Mutating a nanobody against a bacterial four-helix bundle

A lysine sits partway along a helix near the N-terminus of this bacterial four-helix bundle protein, with another lysine one turn behind it, a glutamate one turn ahead and leucines close by. Such a side chain offers a binder both a charged tip and a long hydrocarbon stem.

The target sequence: MLYKSHLEVPVFKLAHKLTLEIYRATEKFPRSEIYGIISQLRRAMASIPANIVEGFYRKSRKELIQFLIISRGSCGEVRYFLLLSKDLGYVNVDKYLELDSLVEEIHKQLNGWIRSLKAGA

The starting binder, a 118-residue nanobody (VHH): QVQLVEYGGGSVQAGGYLRLSCVASGSNFSIYDMGWYRQAPGKERELVASISFIGDTKYADSVKGRFTISRDNAKNTVYLQMNSLKPEDTAVYYCAAGLNLDLDADYWGQGTQVTVSS

In silico complex, binder last:
């Protein structure tokens, strides 16, 4: 068995760490965005590791793939809200590029995992 | 994806000081927890100091007040300032990086020797 707990899964660790960073970054956003971009970005970001965990504890390879695909979709949503946050001036360009590159890395790892699971089937 | 290289090891008299640095290659250094570990001959590797990705620090009881860990994300570098060195500090010092160092390290450096003579 490769991992005993979801806590050991590399893409989960990365996604969780980025979630923490997103919570920190959005604390500096205007209060007017509490139920707007702050809520939307945090929800989209947290969805990535949450769906990885859901798939990790499913019994079938097909179910695992399904949840990893949902996580991958949430990567796209996070990338959009990061871009929006930059264009509205809530996140400077350097911070945006850093965060976006981390989402892209998660996306690549999810794609590789999904491809591996499909090939092994 | 992350390579770690330690610098600054060497020999020093007891009571002296050294500054170790660990340069990380690769992107995304800023999300890693960083740590210094040491291993003396015949002993287990032990945590000396760690600094989380947000700057929270932890120290082994044996080095509190004498050692200071810091990080410079712009230079992809973590430092260990070692003051009031004792012969007991003699060991190979390793830099480590992890997304969760409380669980395990994901990357290790090759180590640098520190020797403190009385």
């Amino acid at each position: 068995m490769l991992y005993k707990s979801h806590l050991e899964v590399p893409v989960f660790k990365l996604a969780h760490k980025l979630t923490l960073e997103i919570y920190r970054a959005t604390e500096k956003f205007p209060r007017s965005e509490i139920y707007g971009i702050i809520s939307q970005l945090r929800r989209a970001m947290a969805s990535i590791p949450a769906n990885i965990v859901e798939g990790f504890y499913r019994k079938s390879r097909k179910e695992l793939i399904q949840f990893l695909i949902i996580s991958r979709g949430s990567c796209g949503e996070v990338r959009y809200f990061l871009l929006l946050s930059k264009d509205l001036g809530y996140v400077n360009v350097d911070k945006y590029l850093e965060l976006d590159s981390l989402v892209e890395e998660i996306h690549k790892q999810l794609n590789g995992w999904i491809r591996s699971l499909k090939a092994g089937a | 994806q992350v390579q770690l290289v330690e610098y600054g090891g060497g020999s020093v008299q007891a009571g002296g000081y050294l500054r170790l640095s660990c340069v990380a290659s690769g992107s995304n250094f800023s999300i890693y927890d960083m740590g210094w570990y040491r291993q003396a001959p015949g002993k287990e590797r032990e945590l000396v100091a760690s600094i989380s990705f947000i700057g929270d620090t932890k120290y082994a009881d044996s080095v509190k007040g004498r050692f200071t860990i810091s990080r410079d994300n712009a230079k992809n570098t973590v430092y260990l300032q070692m003051n009031s060195l004792k012969p007991e500090d003699t060991a190979v010092y390793y830099c480590a990086a992890g997304l969760n160092l409380d669980l395990d390290a994901d990357y290790w450096g090759q180590g640098t020797q520190v020797t403190v003579s009385s």

Residues are numbered sequentially along each chain, not by an antibody scheme. All structures and binding effects here come from calculation rather than experiment. Mutations were always in the binder, and each trial was built on and compared with the parent, the best design so far. The starting nanobody had no reliably predicted position on the target.

Trial 1 made I54->E/L103->R, and predicted binding was weaker. Hydrophobic side chains in CDR2 and CDR3 had become charged ones. Neither parent nor variant docked convincingly, so there were no contacts to explain the difference.

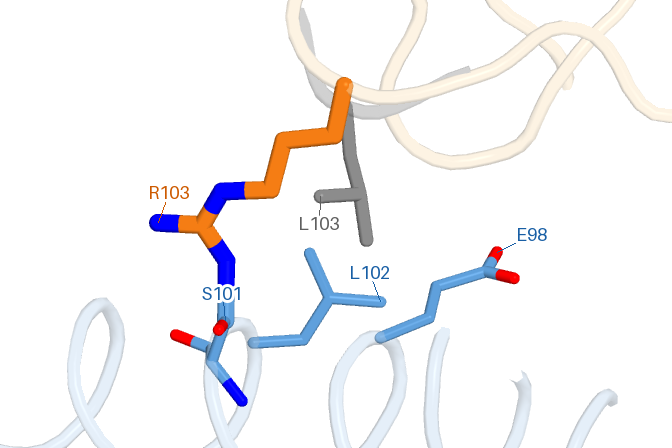
L103->R near target E98, S101 and L102, with the old binder laid onto the new pose, the old side chain gray, the new one orange and target residues blue. Here and below, any dashes link polar atoms that lie close in one sampled model; the description keeps to bonds found in a majority of the models.

In trial 2, D33->Y/D106->E scored below the parent. It replaced an acid in CDR1 with an aromatic ring and lengthened an acid in CDR3 by one carbon. The binding mode remained undefined.

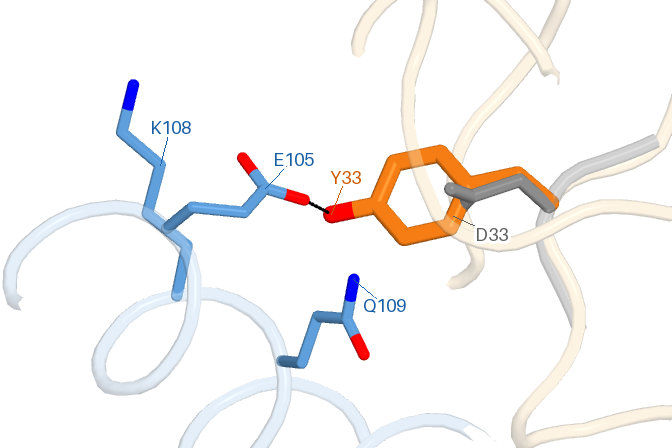
D33->Y near target E105, K108 and Q109, with the old binder laid onto the new pose.

Trial 3, I54->V/D106->L, was disfavored by the calculation. The CDR2 side chain lost a carbon and the CDR3 side chain lost its charge, again with no dependable interface to read.

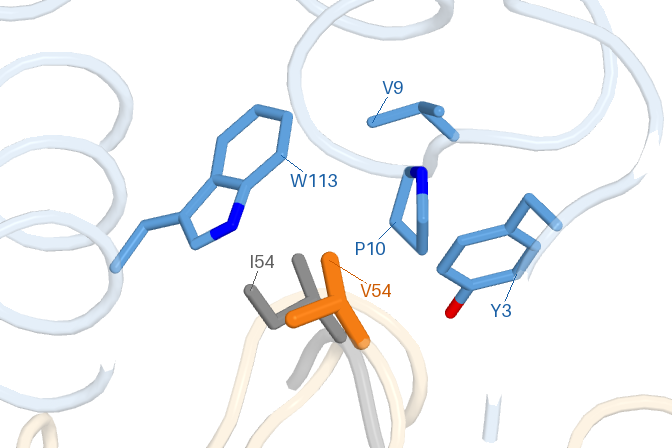
I54->V near target Y3, V9, P10 and W113, with the old binder laid onto the new pose.

With I31->F/N100->L in trial 4, predicted affinity was essentially unchanged. Making CDR1 bulkier and CDR3 more hydrophobic did not settle the nanobody on the target, and the starting design remained the parent.

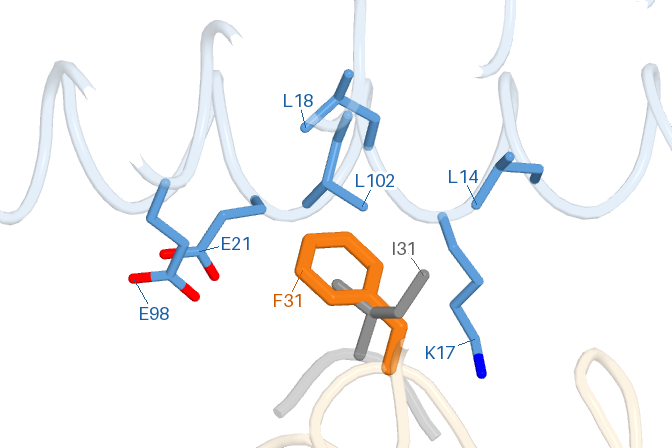
I31->F with target L14, K17, L18, E21 and L102.

Trial 5 introduced L99->P/L103->F, and predicted affinity fell. Proline restricts a loop and removes a backbone NH, while phenylalanine needs more room than leucine. Without a credible pose, I could not say whether either mattered.

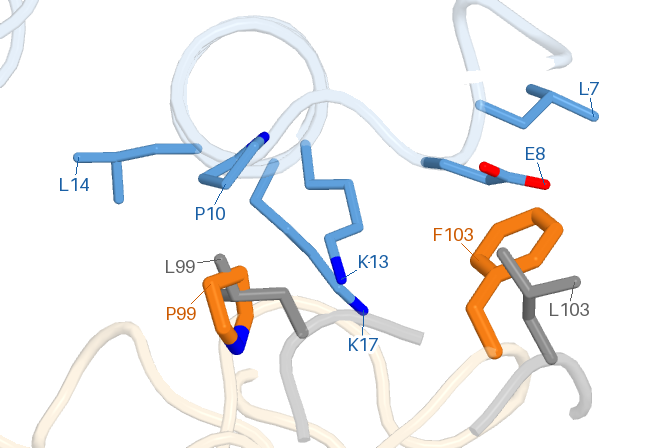
L99->P/L103->F with target L7, P10, K13, L14 and K17.

N28->F/L99->Y, in trial 6, gave weaker predicted binding. Aromatic rings in CDR1 and CDR3 often make good anchors, but these produced no trustworthy complex.

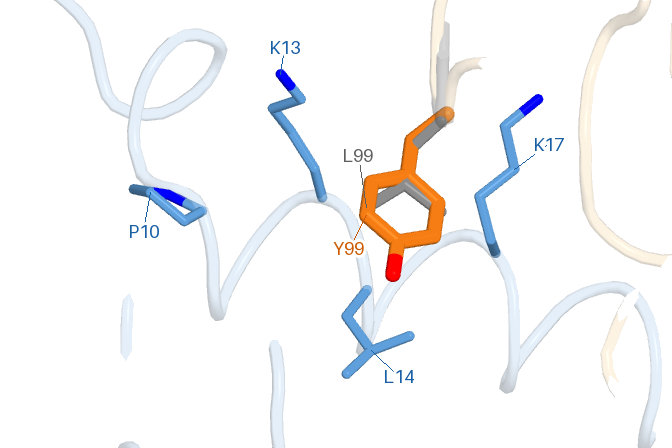
L99->Y with target P10, K13, L14 and K17.

Trial 7 made I54->L/L99->R and scored below the parent. A conservative swap in CDR2 came with a new positive charge in CDR3, and the placement stayed uncertain. Proline, tyrosine and arginine had now each replaced the binder's L99 without benefit, though always alongside another mutation.

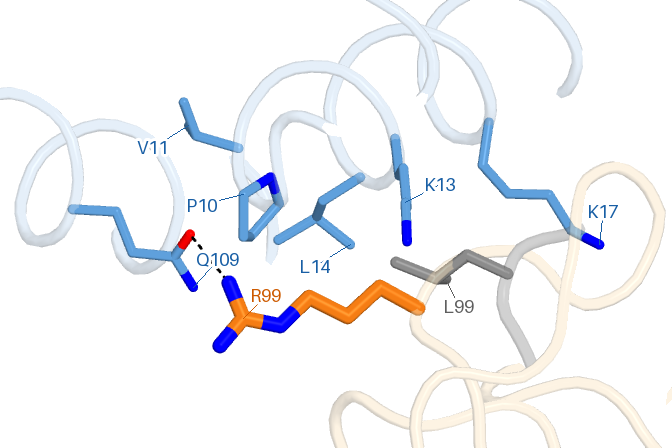
L99->R with target P10, K13, L14, K17 and Q109.

In trial 8, F53->N/N100->L gave stronger predicted binding. The nanobody now took up a defined position. Its N53, in CDR2, lay against target K17 and hydrogen-bonded to both K17 and E21, as an amide that can donate and accept is well suited to do. Its L100, in CDR3, rested on target K13, plausibly using the hydrocarbon stem of that lysine.

N100->L had brought no gain when paired with I31->F, so either the change at 53 was needed or F31 had masked a benefit. Both mutations were carried forward in the new parent.

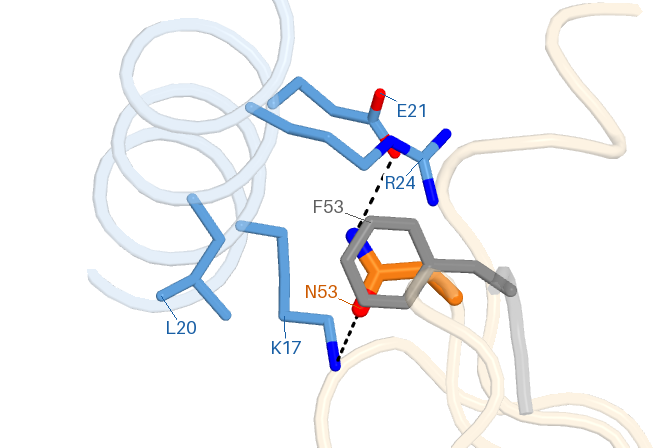
F53->N with target K17, L20, E21 and R24.

Trial 9 tried N53->D/L103->M, and predicted affinity fell sharply. The defined pose was gone. Aspartate might have suited target K17, but it cannot donate a hydrogen bond as asparagine does, and it would bring a negative charge close to target E21. Methionine, meanwhile, replaced a leucine that had touched target L7. Either change could have been responsible.

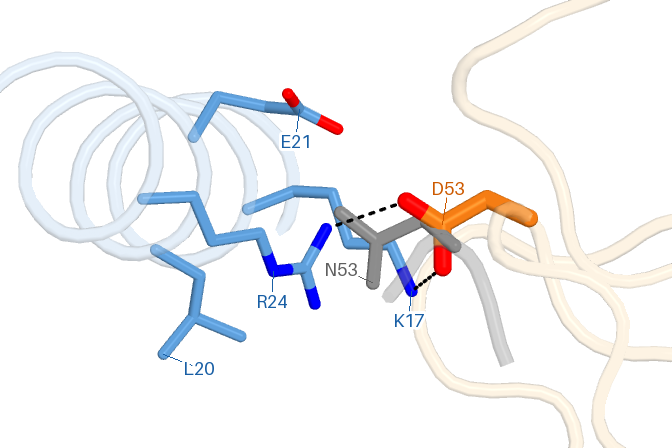
N53->D with target K17, L20, E21 and R24.

L100->A/D106->G, in trial 10, was strongly disfavored by the calculation. In the parent, both CDR3 residues had engaged target K13, L100 by packing and D106 through a salt bridge. Trimming them removed hydrophobic surface and complementary charge together, which probably explains why the variant no longer docked reliably.

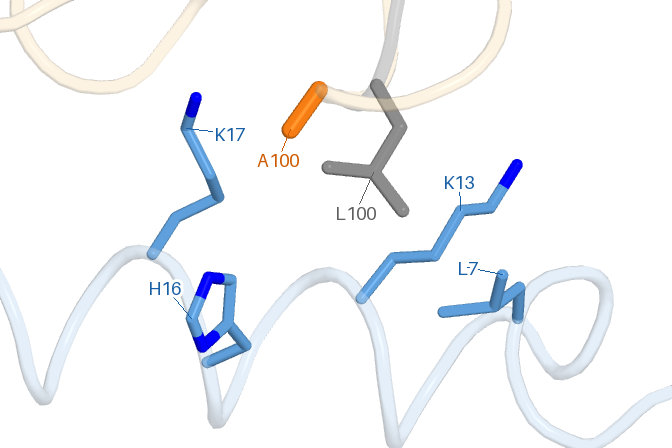
L100->A near target L7, K13, H16 and K17, with the variant laid onto the earlier design's pose.

Trial 11, I31->F/L100->M, scored far below the parent. The binder's I31 had fitted against target K17, L18 and E21, and its L100 against K13, but the variant had no clear pose. Both replacements were still hydrophobic, which suggests that shape mattered at one or both positions. A rigid ring may have been too large at 31, or a flexible methionine a poorer fit at 100.

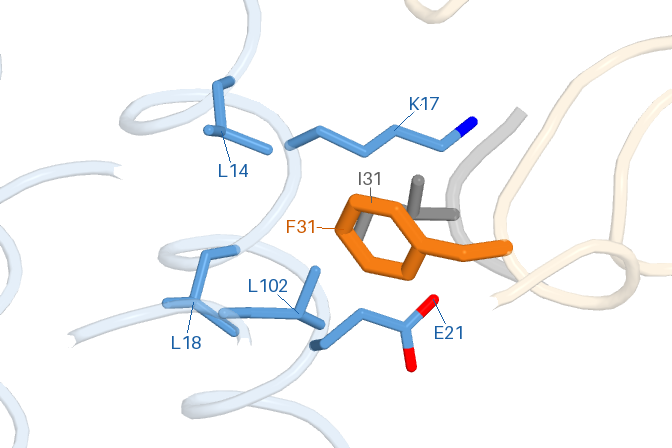
I31->F with target L14, K17, L18, E21 and L102.

For D33->E/I54->V in trial 12, predicted binding was much weaker. The parent's D33 had formed a salt bridge with target K17, and its I54 had leaned on target L20. Adding a carbon to one and removing a carbon from the other was enough to lose the pose. The longer acid may have been misaligned, or valine may have fallen short.

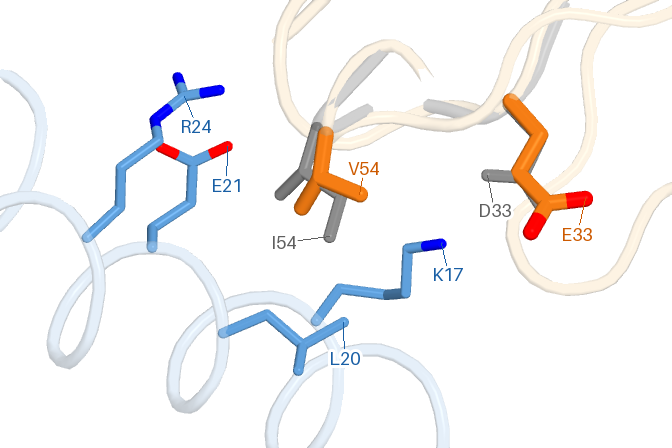
D33->E/I54->V near target K17, L20, E21 and R24, with the variant laid onto the earlier design's pose.

Trial 13 made I31->L/D56->N, and predicted affinity rose. The binder's L31 kept the contact with target K17 but exchanged L18 and E21 for L102, farther along the target chain. Elsewhere, the binder's I54 gained packing against target R24, and its L100 against L7.

Position 56, in CDR2, made no persistent contact before or after. Moving the branch point at 31 may have let the loops seat better, but removing the charge at 56 could also have helped. This design became the parent, with both mutations retained.

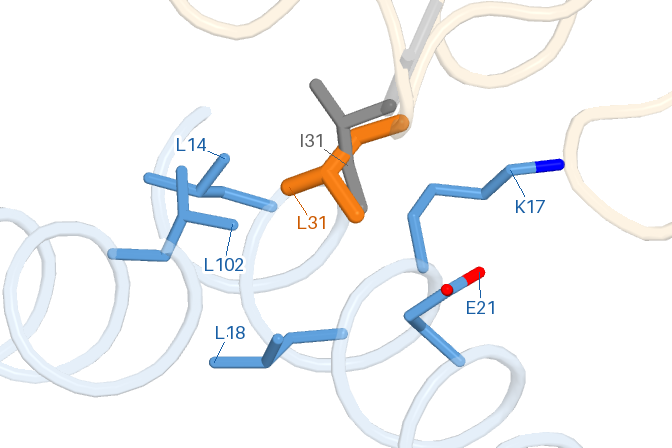
I31->L with target L14, K17, L18, E21 and L102.

In trial 14, L31->I/I54->F was disfavored by the calculation. The restored isoleucine touched target L102 but no longer K17. F54 did only what I54 had done, packing against target L20 and R24 with a backbone hydrogen bond to R24. Over in CDR3, the salt bridge from D106 to target K13 disappeared. The ring had therefore found no new partner, while the modelled hold on both lysines had loosened.

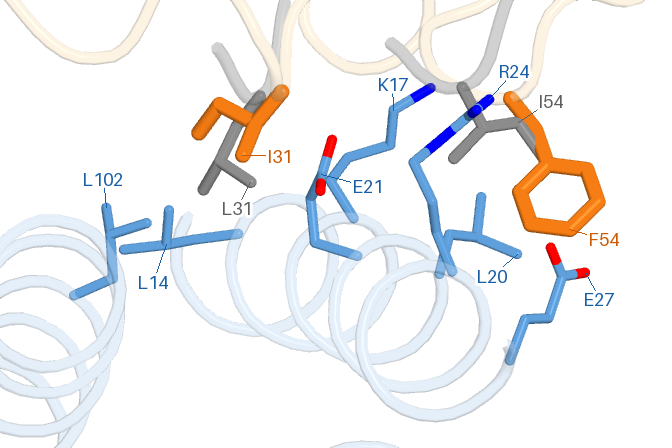
L31->I/I54->F with target L14, K17, L20, R24 and L102.

S30->R/I54->Y, in trial 15, scored far below the parent. In CDR1, a serine that had hydrogen-bonded to target E98 gave way to an arginine that packed and formed salt bridges with E21 and E98. Y54 preserved the contacts with target L20 and R24 and added a hydrogen bond to E27.

The new contacts did little to explain so large a drop. R30 did approach the like charge of target K95, and burying charged groups costs solvation energy, but these are only possible reasons.

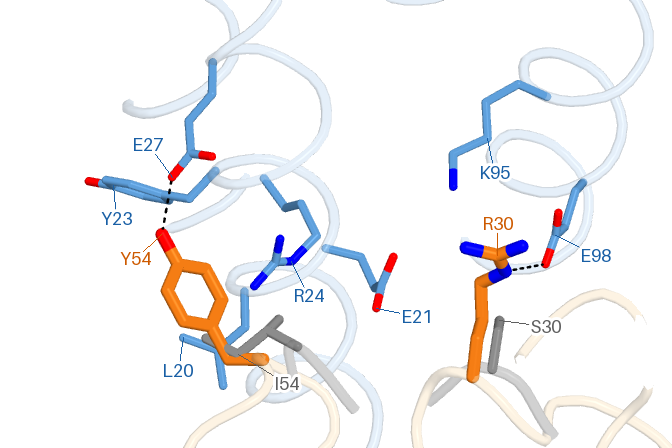
S30->R/I54->Y with target L20, E21, R24, E27, K95 and E98.

Trial 16 made N53->F/L100->N, and predicted affinity dropped steeply. This returned both positions to their starting residues, and the pose dissolved. N53 had packed against target K17 and hydrogen-bonded to its side chain and backbone, while L100 had covered target L7 and K13. Evidently L31 and N56 could not hold the modelled interface together once that pair was reverted.

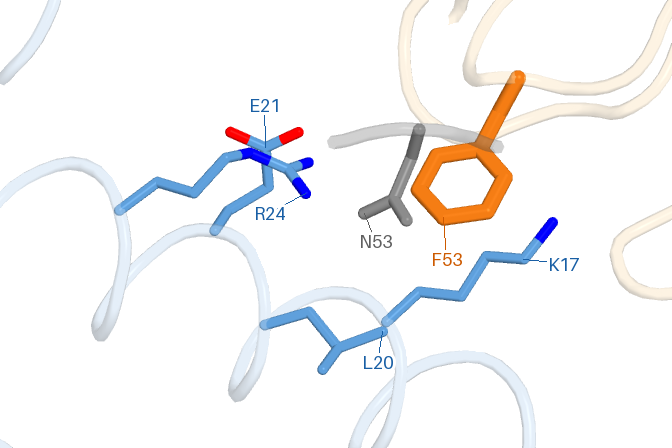
N53->F with target K17, L20, E21 and R24.

With N53->I/I54->F in trial 17, predicted binding was much stronger. The nanobody shifted on the target. I53 still lay against target K17 but gave up the asparagine's hydrogen bonds, which were thus dispensable in this arrangement. Position 54 left target L20 and R24, and its new ring settled against target E21, E98, L99 and L102.

CDR1 adjusted too. The binder's L31 traded its packing on target K17 for a backbone hydrogen bond to it and gained contact with E105, while D33 added packing against K17. The contacts from binder N28 to target L102 and from binder S30 to target E98 were lost.

The same I54->F had been part of a disfavored pair in trial 14, where the ring stayed beside L20. My reading is that isoleucine at 53, perhaps helped by leucine at 31, allowed a pose in which the ring could bury itself between helices. Neither mutation was tested alone, and both passed into the new parent.

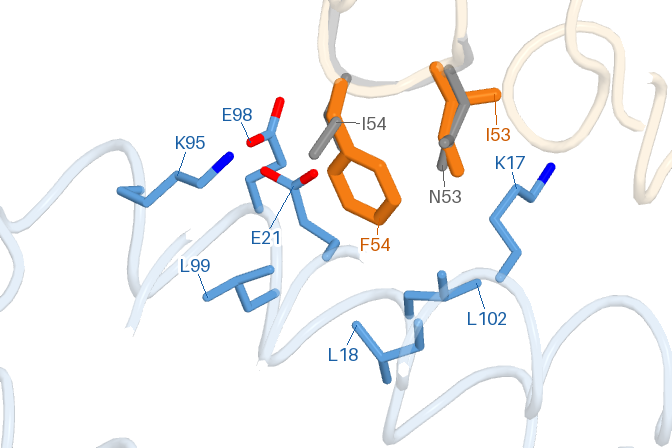
N53->I/I54->F near target K17, E21, E98, L99 and L102, with the old binder laid onto the new pose.

Trial 18, L103->F/D106->Y, was heavily disfavored by the calculation. The parent's L103 had touched target L7 and its D106 had paired with K13, whereas the variant had no dependable pose. Tyrosine cannot replace a carboxylate in a salt bridge, and the added rings may also have crowded CDR3.

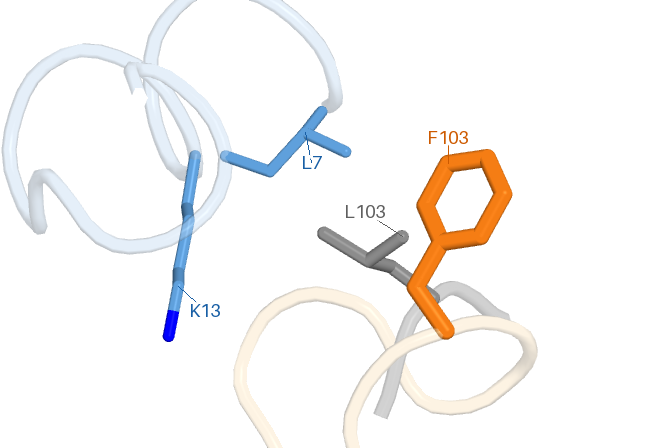
L103->F with target L7 and K13.

The best design overall came from trial 17. It differed from the start by I31->L/F53->I/I54->F/D56->N/N100->L and had much stronger predicted binding, although its interface was modelled with only moderate confidence.

Its sequence: QVQLVEYGGGSVQAGGYLRLSCVASGSNFSLYDMGWYRQAPGKERELVASISIFGNTKYADSVKGRFTISRDNAKNTVYLQMNSLKPEDTAVYYCAAGLLLDLDADYWGQGTQVTVSS

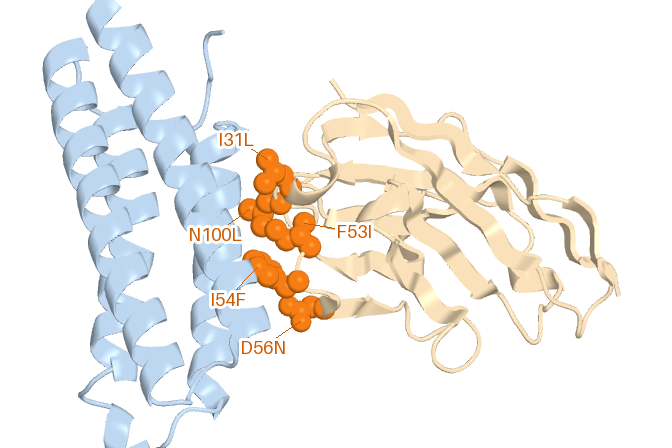
The whole final complex, with the target pale blue, the binder pale orange and the side chains that differ from the start as orange spheres.

On this target, the predictions favor a binder that surrounds K13 and K17 with acids for their tips and aliphatic side chains for their stems. In the final model, target K17 paired with binder D33, packed against I53 and L100, and hydrogen-bonded to the backbone at binder L31 and L99. Target K13 formed salt bridges with binder D104 and D106 and lay against binder L99 and L100.

Around those lysines, the predictions favor leucines at binder positions 31 (against target E105), 99 (P10 and L14), 100 (H16) and 103 (L7). They also favor phenylalanine at 54, alongside isoleucine at 53, reaching the patch around target L99 and L102. At the edge, the binder's N56 supplied a neutral amide that hydrogen-bonded to target E21 and rested on R24.

The changes to avoid, going by the calculations, are replacing the aspartates at 33 and 106, shrinking the leucine at 100, putting an acid or a ring at 53, adding rings at 31, 99 or 103, and placing arginine at 30 near target K95. Every one of these was tried as part of a pair, so each warning remains an inference.